# Side-chain changes in a minibinder against a helix-turn-helix protein

The starting design was a helical minibinder of 84 residues, modelled against a helix-turn-helix domain-containing protein from Actinomycetes. The target sequence may represent a single domain of that protein.

Target sequence: MAPADTPGDRAASVSNATSASQFLTVAEVASLMRVSKMTVYRLVHNGELPAVRVGRSFRVHAKAVHDYLETSYFDAG

Starting design: SNPSVEEYKEMHKILMKNMKKFKKETGIKTDDDDKLAELFIKWFLKNNPEIAKEDPGQNEYLESLLAGPEDEEDEEYWKKFANQ

Here is the predicted structure of the unmutated complex.
Amino acid sequence: MAPADTPGDRAASVSNATSASQFLTVAEVASLMRVSKMTVYRLVHNGELPAVRVGRSFRVHAKAVHDYLETSYFDAG
Amino acid sequence: SNPSVEEYKEMHKILMKNMKKFKKETGIKTDDDDKLAELFIKWFLKNNPEIAKEDPGQNEYLESLLAGPEDEEDEEYWKKFANQ
């Protein structure tokens, strides 16, 4: 049986591809959002994408990526 | 002890100055921000071996500083950066 899920909603794909409780690296976030790592760093530093600092690195909760993508879709209209 | 706002700004300034030198010396032209950052960081650490031995996550640290504003005068940005 083919899955009922349709590709095309990146917010849903984030939820399906990663656990909602999981923290992502900047590289993983960039891949999911289809932007450069430099763009992700700028989003984090500007406060547009919530993140936590772990040592010298940043980690982004998967839910934060999901919420950002949903907001971007709705606000684009 | 976490670096201060002044320490972040100083390292960012050093990276920006060296990015200009890197582009002049290598002639690299690319639209890929991540590729540019990767090549620059390898060059920078090769030329500054004392920095290369400092800490785990050093590449991510340098990447985060490279993403800072080209205008080194943005005090509000660096205060937010230091408080994250």

On the binder's second helix, D33, D34 and A37 met target S36, K37, M38 and R42. On the fourth, E63, S64 and A67 gathered around target Y41, while E60, Y61 and the nearby D55 engaged the target loop bearing R56 and S57. Towards the binder's C terminus, Y77, F81 and Q84 lay against target H45 and its surroundings.

All structures and binding effects described here were computed, and none was measured. Each round made one change to the parent, the best design so far, and only a predicted improvement was carried forward.

## Round 1: K80D

Binder K80, on the fifth helix, only grazed target H45 and N46. Incorporating K80D was predicted to leave affinity about the same. The aspartate made no lasting target contact, although binder F81 gained packing against target F58. Charge appeared to matter little at this peripheral position.

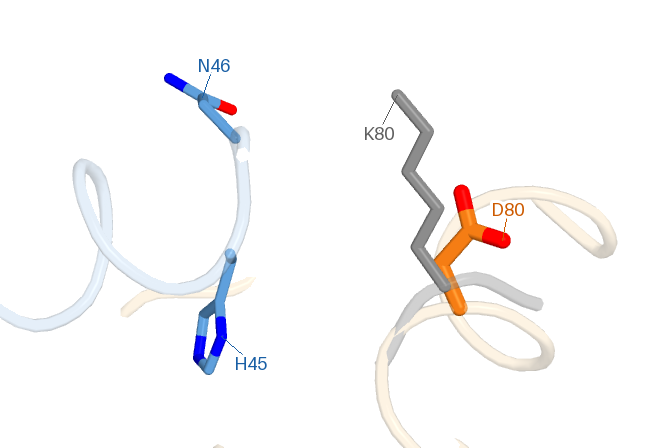
K80D beside target H45 and N46, with the old side chain in gray, the new one in orange and target residues in blue. Dashes in these pictures mark polar contacts in a single prediction; some don't hold up in repeat predictions, and the text doesn't count them.

## Round 2: A67N

Binder A67 rested against target Y41, and its backbone hydrogen-bonded to target R42. The A67N variant was predicted to bind far more weakly than the parent. It could not be placed reliably on the target, possibly because asparagine was too large for the space alanine occupied.

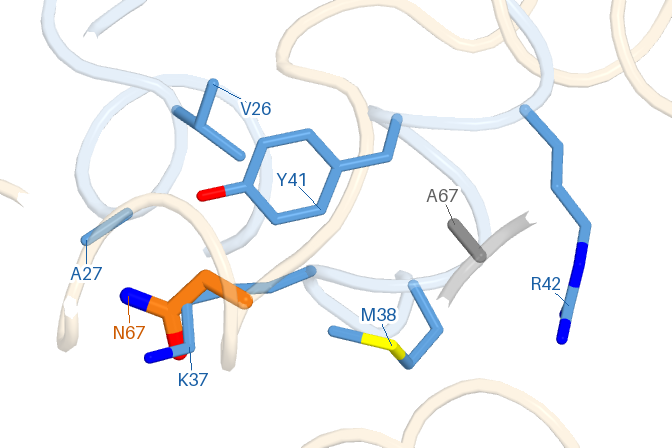
A67N laid onto the parent's pose, with target K37, M38, Y41 and R42 among the residues drawn.

## Round 3: G68I

Binder G68, in the loop after the fourth helix, had no stable contact with the target. Variant G68I behaved as an improved binder in the predictions and became the parent. The isoleucine packed against target H45, binder Y77 lost its packing there, and binder Y8 gained a hydrogen bond to target R53. The branched hydrocarbon probably covered histidine surface that glycine could not reach.

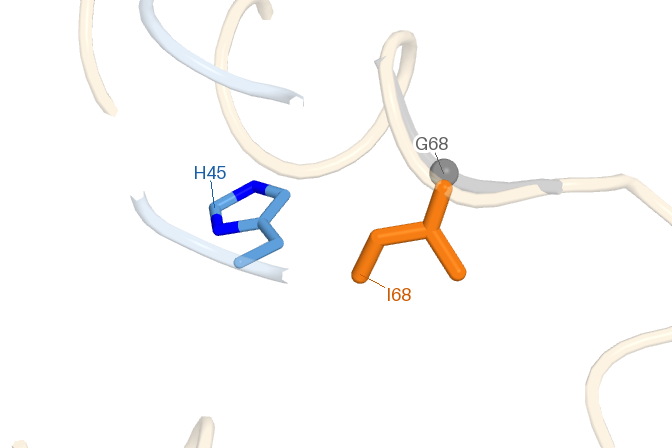
G68I beside target H45.

## Round 4: Q58D

Binder Q58, on the fourth helix, hydrogen-bonded to target R56. Given Q58D, predicted binding dropped. The aspartate scarcely reached the arginine, and binder Q84 lost its hydrogen bond to the backbone of target V44, although binder Y77 regained packing on target H45. A complementary charge apparently could not compensate for a shorter side chain.

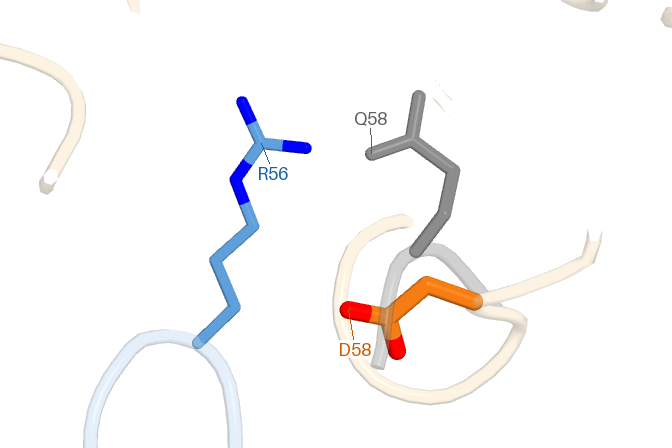
Q58D beside target R56.

## Round 5: E60N

Binder E60 packed against and hydrogen-bonded to S57 in the target loop. Under E60N, modelled binding was worse. Asparagine kept both interactions, so the contacts did not explain the result. Losing a negative charge near target R56 and R59 may have contributed.

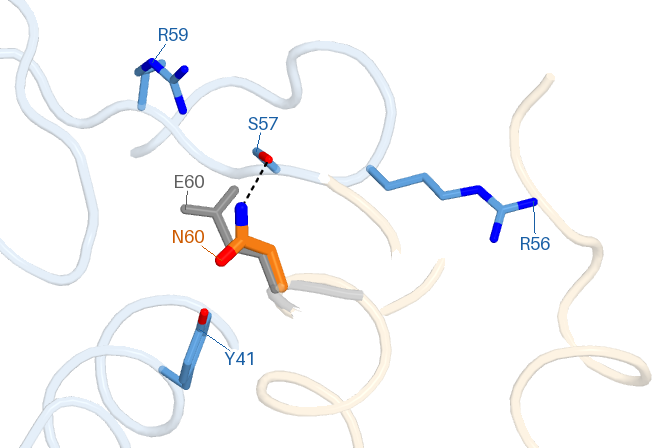
E60N with target Y41, R56, S57 and R59.

## Round 6: S64L

Binder S64 sat against target Y41 and F58, with its backbone hydrogen-bonded to target H45. Incorporating S64L was predicted to reduce affinity sharply. Leucine still touched both aromatic rings, but the backbone bond disappeared, as did the bond from binder Q84 to target V44. Binder Y77 gained packing and a hydrogen bond with target H45, suggesting that the added bulk had shifted the surrounding interface.

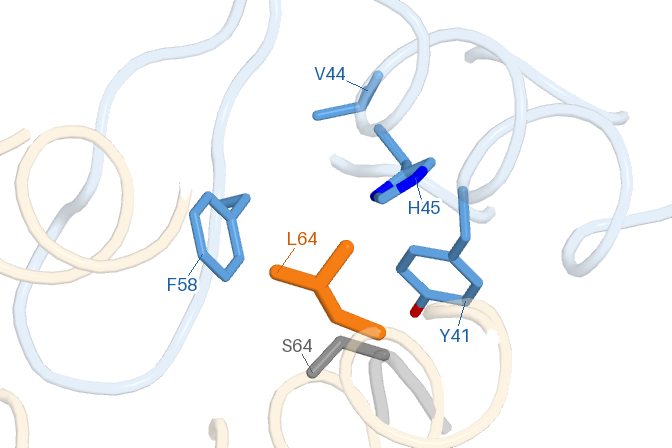
S64L with target Y41, V44, H45 and F58.

## Round 7: E63I

Binder E63 formed a salt bridge with target K37, packed against target M38 and Y41, and hydrogen-bonded to that tyrosine. The E63I variant was computed to bind more weakly than the parent. Isoleucine retained only the tyrosine packing. Binder E60 acquired contacts with target Y41 and the backbone of target F58, but these seemingly could not replace the carboxylate's polar interactions.

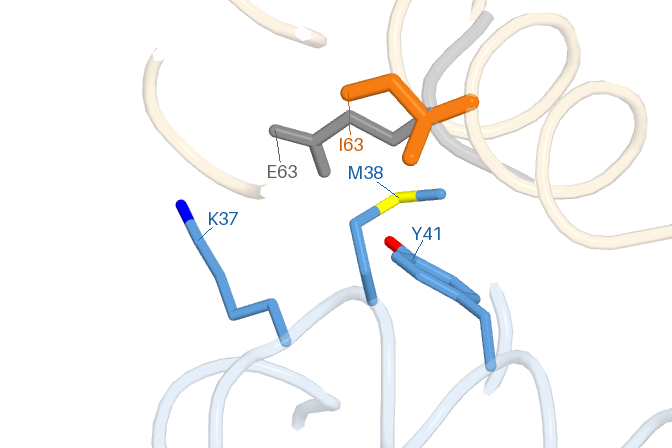
E63I with target K37, M38 and Y41.

## Round 8: S64I

S64I replaced the binder serine lying against target Y41 and F58. The variant behaved as a severely compromised binder in the model and had no dependable pose. As with leucine, the likely difficulty was a large side chain where the fourth helix closely approached the target.

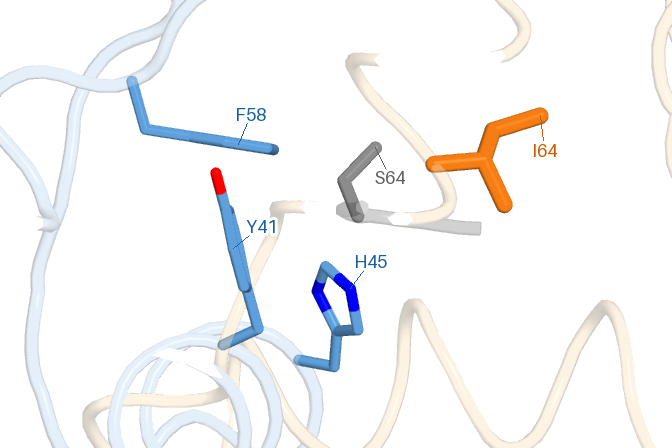
S64I laid onto the parent's pose, with target Y41, H45 and F58.

## Round 9: Y8S

Binder Y8 reached from the first helix to hydrogen-bond with target R53. Given Y8S, predicted binding dropped steeply, and the binder's placement became uncertain. Serine kept a hydroxyl group but presumably lacked the reach and packing supplied by the ring.

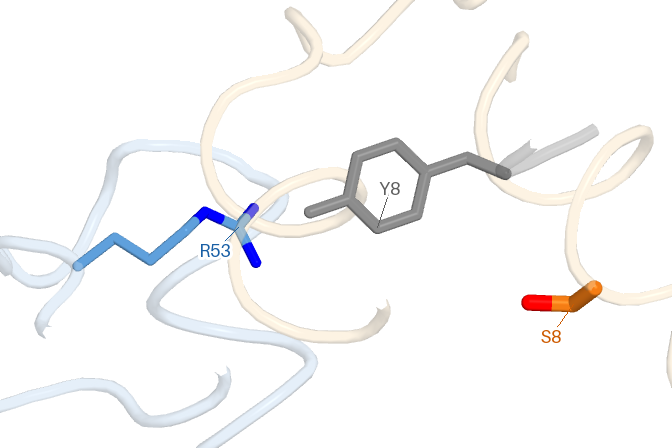
Y8S laid onto the parent's pose, beside target R53.

## Round 10: Y8R

Y8R exchanged the same binder tyrosine, the partner of target R53, for a long basic residue. Under this change, modelled binding was far worse, and no reliable complex emerged. Length alone appeared insufficient, and the two arginines may have repelled each other.

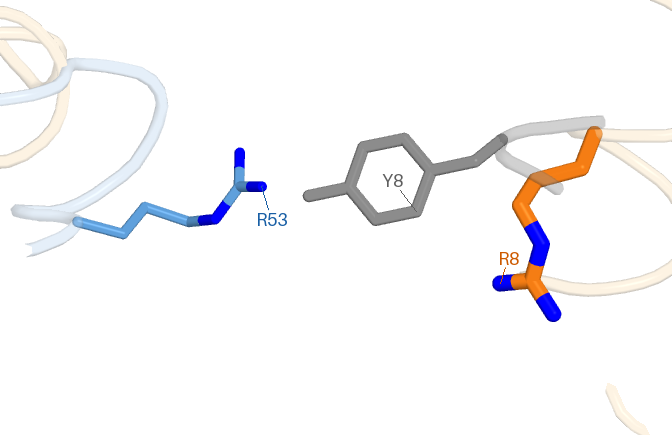
Y8R laid onto the parent's pose, beside target R53.

## Round 11: N59T

Binder N59, early in the fourth helix, made no persistent target contact. Incorporating N59T was predicted to boost affinity, and the parent became G68I+N59T. Threonine made no persistent contact either, leaving the gain unexplained by the interface. An effect on the binder's own local structure was one possibility.

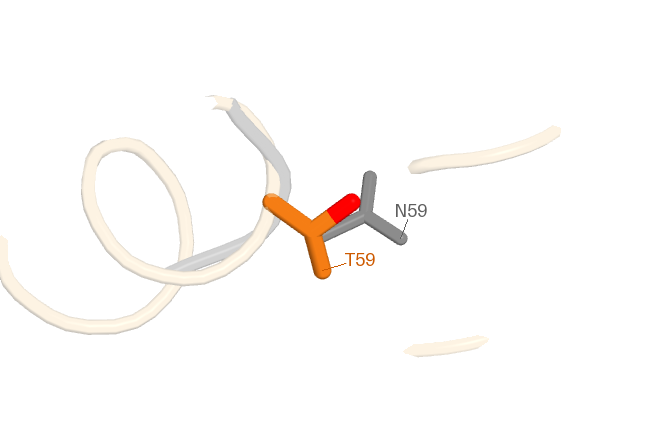
N59T, with no target residue near enough to be drawn.

## Round 12: Y8E

In the new parent, binder Y8 still hydrogen-bonded to target R53. The Y8E variant was predicted to bind more weakly. Glutamate formed a salt bridge with the arginine, binder F81 replaced Q84 against target F58, and the backbone of binder E60 bonded to target Y41. Charge pairing may have made this loss milder than those with serine and arginine, but all three results suggested that the ring itself mattered.

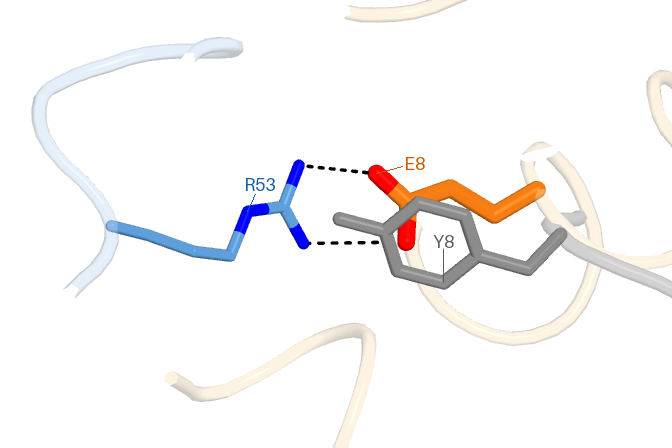
Y8E beside target R53.

## Round 13: A67Q

Binder A67 was packed against target Y41. Variant A67Q behaved as a much poorer binder in the predictions. Glutamine touched target M38 as well as Y41, so the extra contact was a poor guide to fit. Together with A67N, this pointed to a site with little room for a larger, polar side chain.

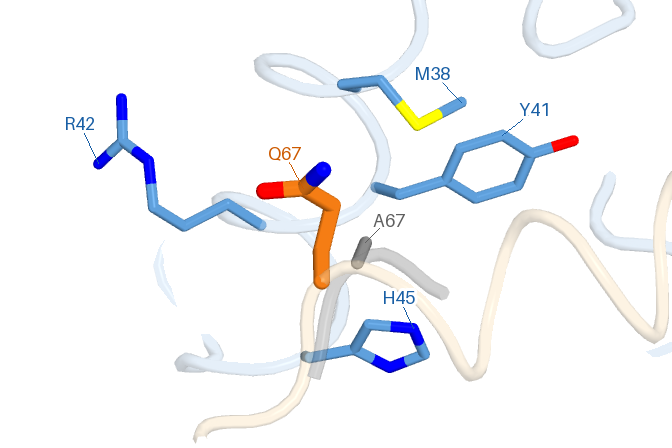
A67Q with target M38, Y41, R42 and H45.

## Round 14: D34E

Binder D34 lay against target S36 and K37 and hydrogen-bonded to the backbone of target K37 and M38. Given D34E, computed binding fell. Glutamate kept only the contacts with target K37. Aspartate often caps exposed backbone amides at the start of a helix, and an additional methylene probably spoiled that geometry.

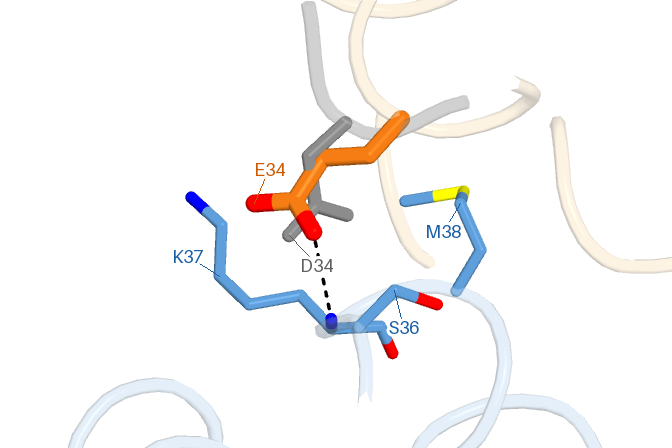
D34E with target S36, K37 and M38.

## Round 15: F81W

Binder F81 packed against target H45 and R53, with a hydrogen bond from its backbone to the latter. Under F81W, predicted binding was much worse. Tryptophan kept the backbone bond and the histidine packing, added a hydrogen bond to target H45, and packed against target F58 in place of R53. These contacts did not account for so large a loss, though the bigger ring may have strained the fit.

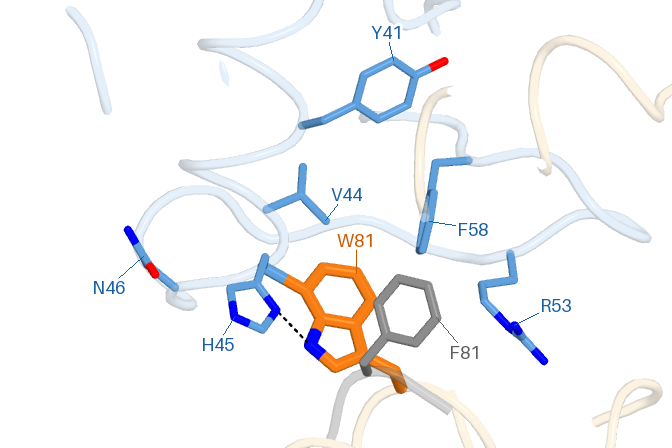
F81W with target Y41, V44, H45, N46, R53 and F58.

## Round 16: Y77F

Binder Y77, on the fifth helix, only brushed target H45 and N46. Incorporating Y77F was predicted to raise affinity, making G68I+N59T+Y77F the parent. Phenylalanine packed against target H45 and binder F81 gained contact with target F58, while binder Q84 lost its bond to the backbone of target V44. Removing the hydroxyl probably let the ring settle against the histidine without burying a polar group.

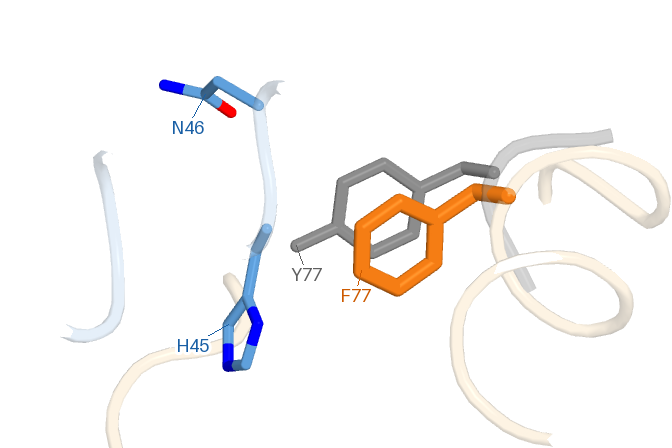
Y77F beside target H45 and N46.

## Round 17: A82I

Binder A82 made only glancing contact with target R53. The A82I variant was modelled as binding more weakly than the parent. Isoleucine engaged the arginine no better, and binder D33 lost a hydrogen bond to target S36. The local contacts offered no clear cause.

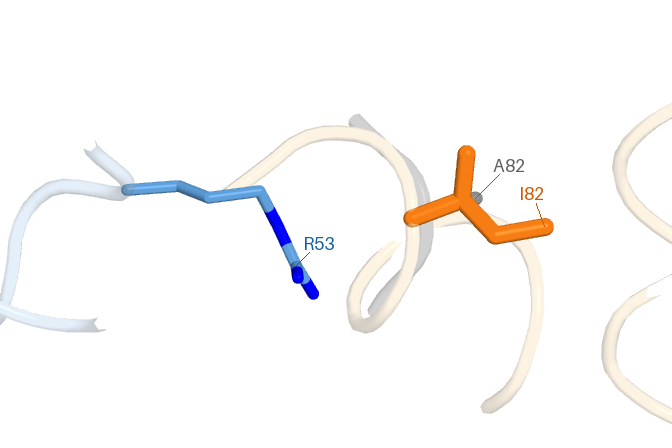
A82I beside target R53.

## Round 18: F77H

Binder F77 lay against target H45. Variant F77H behaved as a compromised binder in the calculations. The new ring kept that packing, and binder E72 also engaged target H45. However, binder Y8, E54 and S64 lost their polar links to target R53, R56 and H45, respectively. As with tyrosine, a more polar ring seemed less suited to this position than phenylalanine.

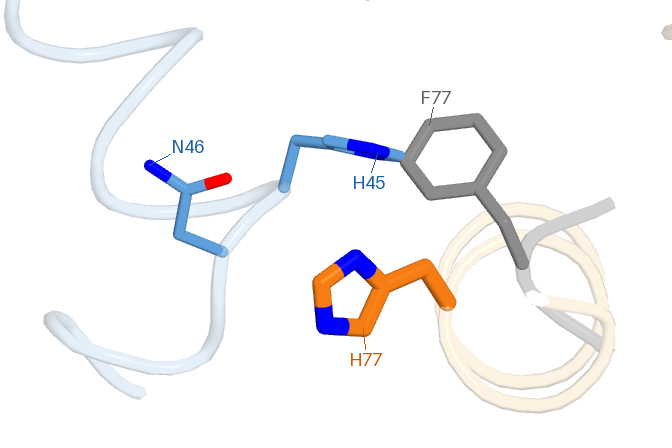
F77H beside target H45 and N46.

## Round 19: K80H

Binder K80 lightly touched target H45 and G47. Given K80H, predicted binding stayed about level, and lysine was retained. Histidine merely skimmed target V44 and H45, consistent with a tolerant position at the edge of the interface.

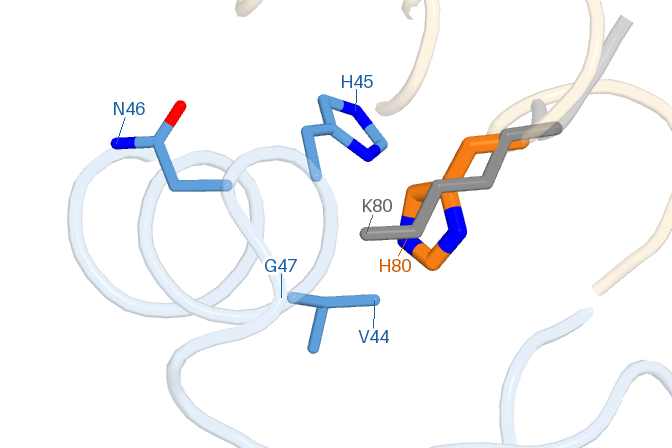
K80H with target V44, H45, N46 and G47.

## G68I+N59T+Y77F

The best design overall combined G68I+N59T+Y77F. It was predicted to bind far better than the starting design, with a confidently modelled interface.

Final design: SNPSVEEYKEMHKILMKNMKKFKKETGIKTDDDDKLAELFIKWFLKNNPEIAKEDPGQTEYLESLLAIPEDEEDEEFWKKFANQ

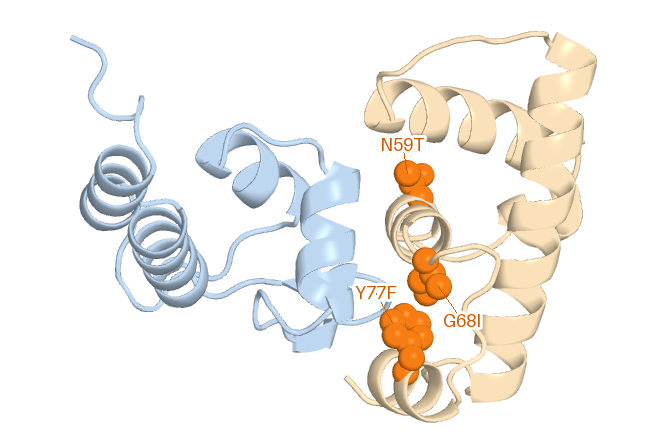
The final complex, with the target in pale blue, the binder in pale orange and the side chains changed by G68I+N59T+Y77F as orange spheres.

## What the predictions favored

At the centre of the interface, the predictions favored small binder residues, S64 and A67, against target Y41; every larger replacement tried was heavily penalized. Around target H45 they favored nonpolar side chains, namely binder I68, F77 and F81, with the last also covering target F58. More polar rings at binder position 77 and tryptophan at 81 were disfavored.

Around this centre, the target's basic surface was best matched by polar groups of suitable length. The predictions preferred binder D34 at the backbone of target K37 and M38, binder E63 at target K37 and Y41, binder E60 at target S57, and binder Q58 at target R56. Binder D33, E54 and D55 supplied further salt bridges to target arginines but were never varied. Opposite target R53, binder Y8 outperformed small, basic and acidic alternatives.

Away from the main contacts, the predictions favored threonine over asparagine at binder position 59 and alanine over isoleucine at 82, and tolerated both changes at 80. Overall, they argued against crowding the close-packed centre and against trading a well-placed hydrogen bond for charge complementarity alone.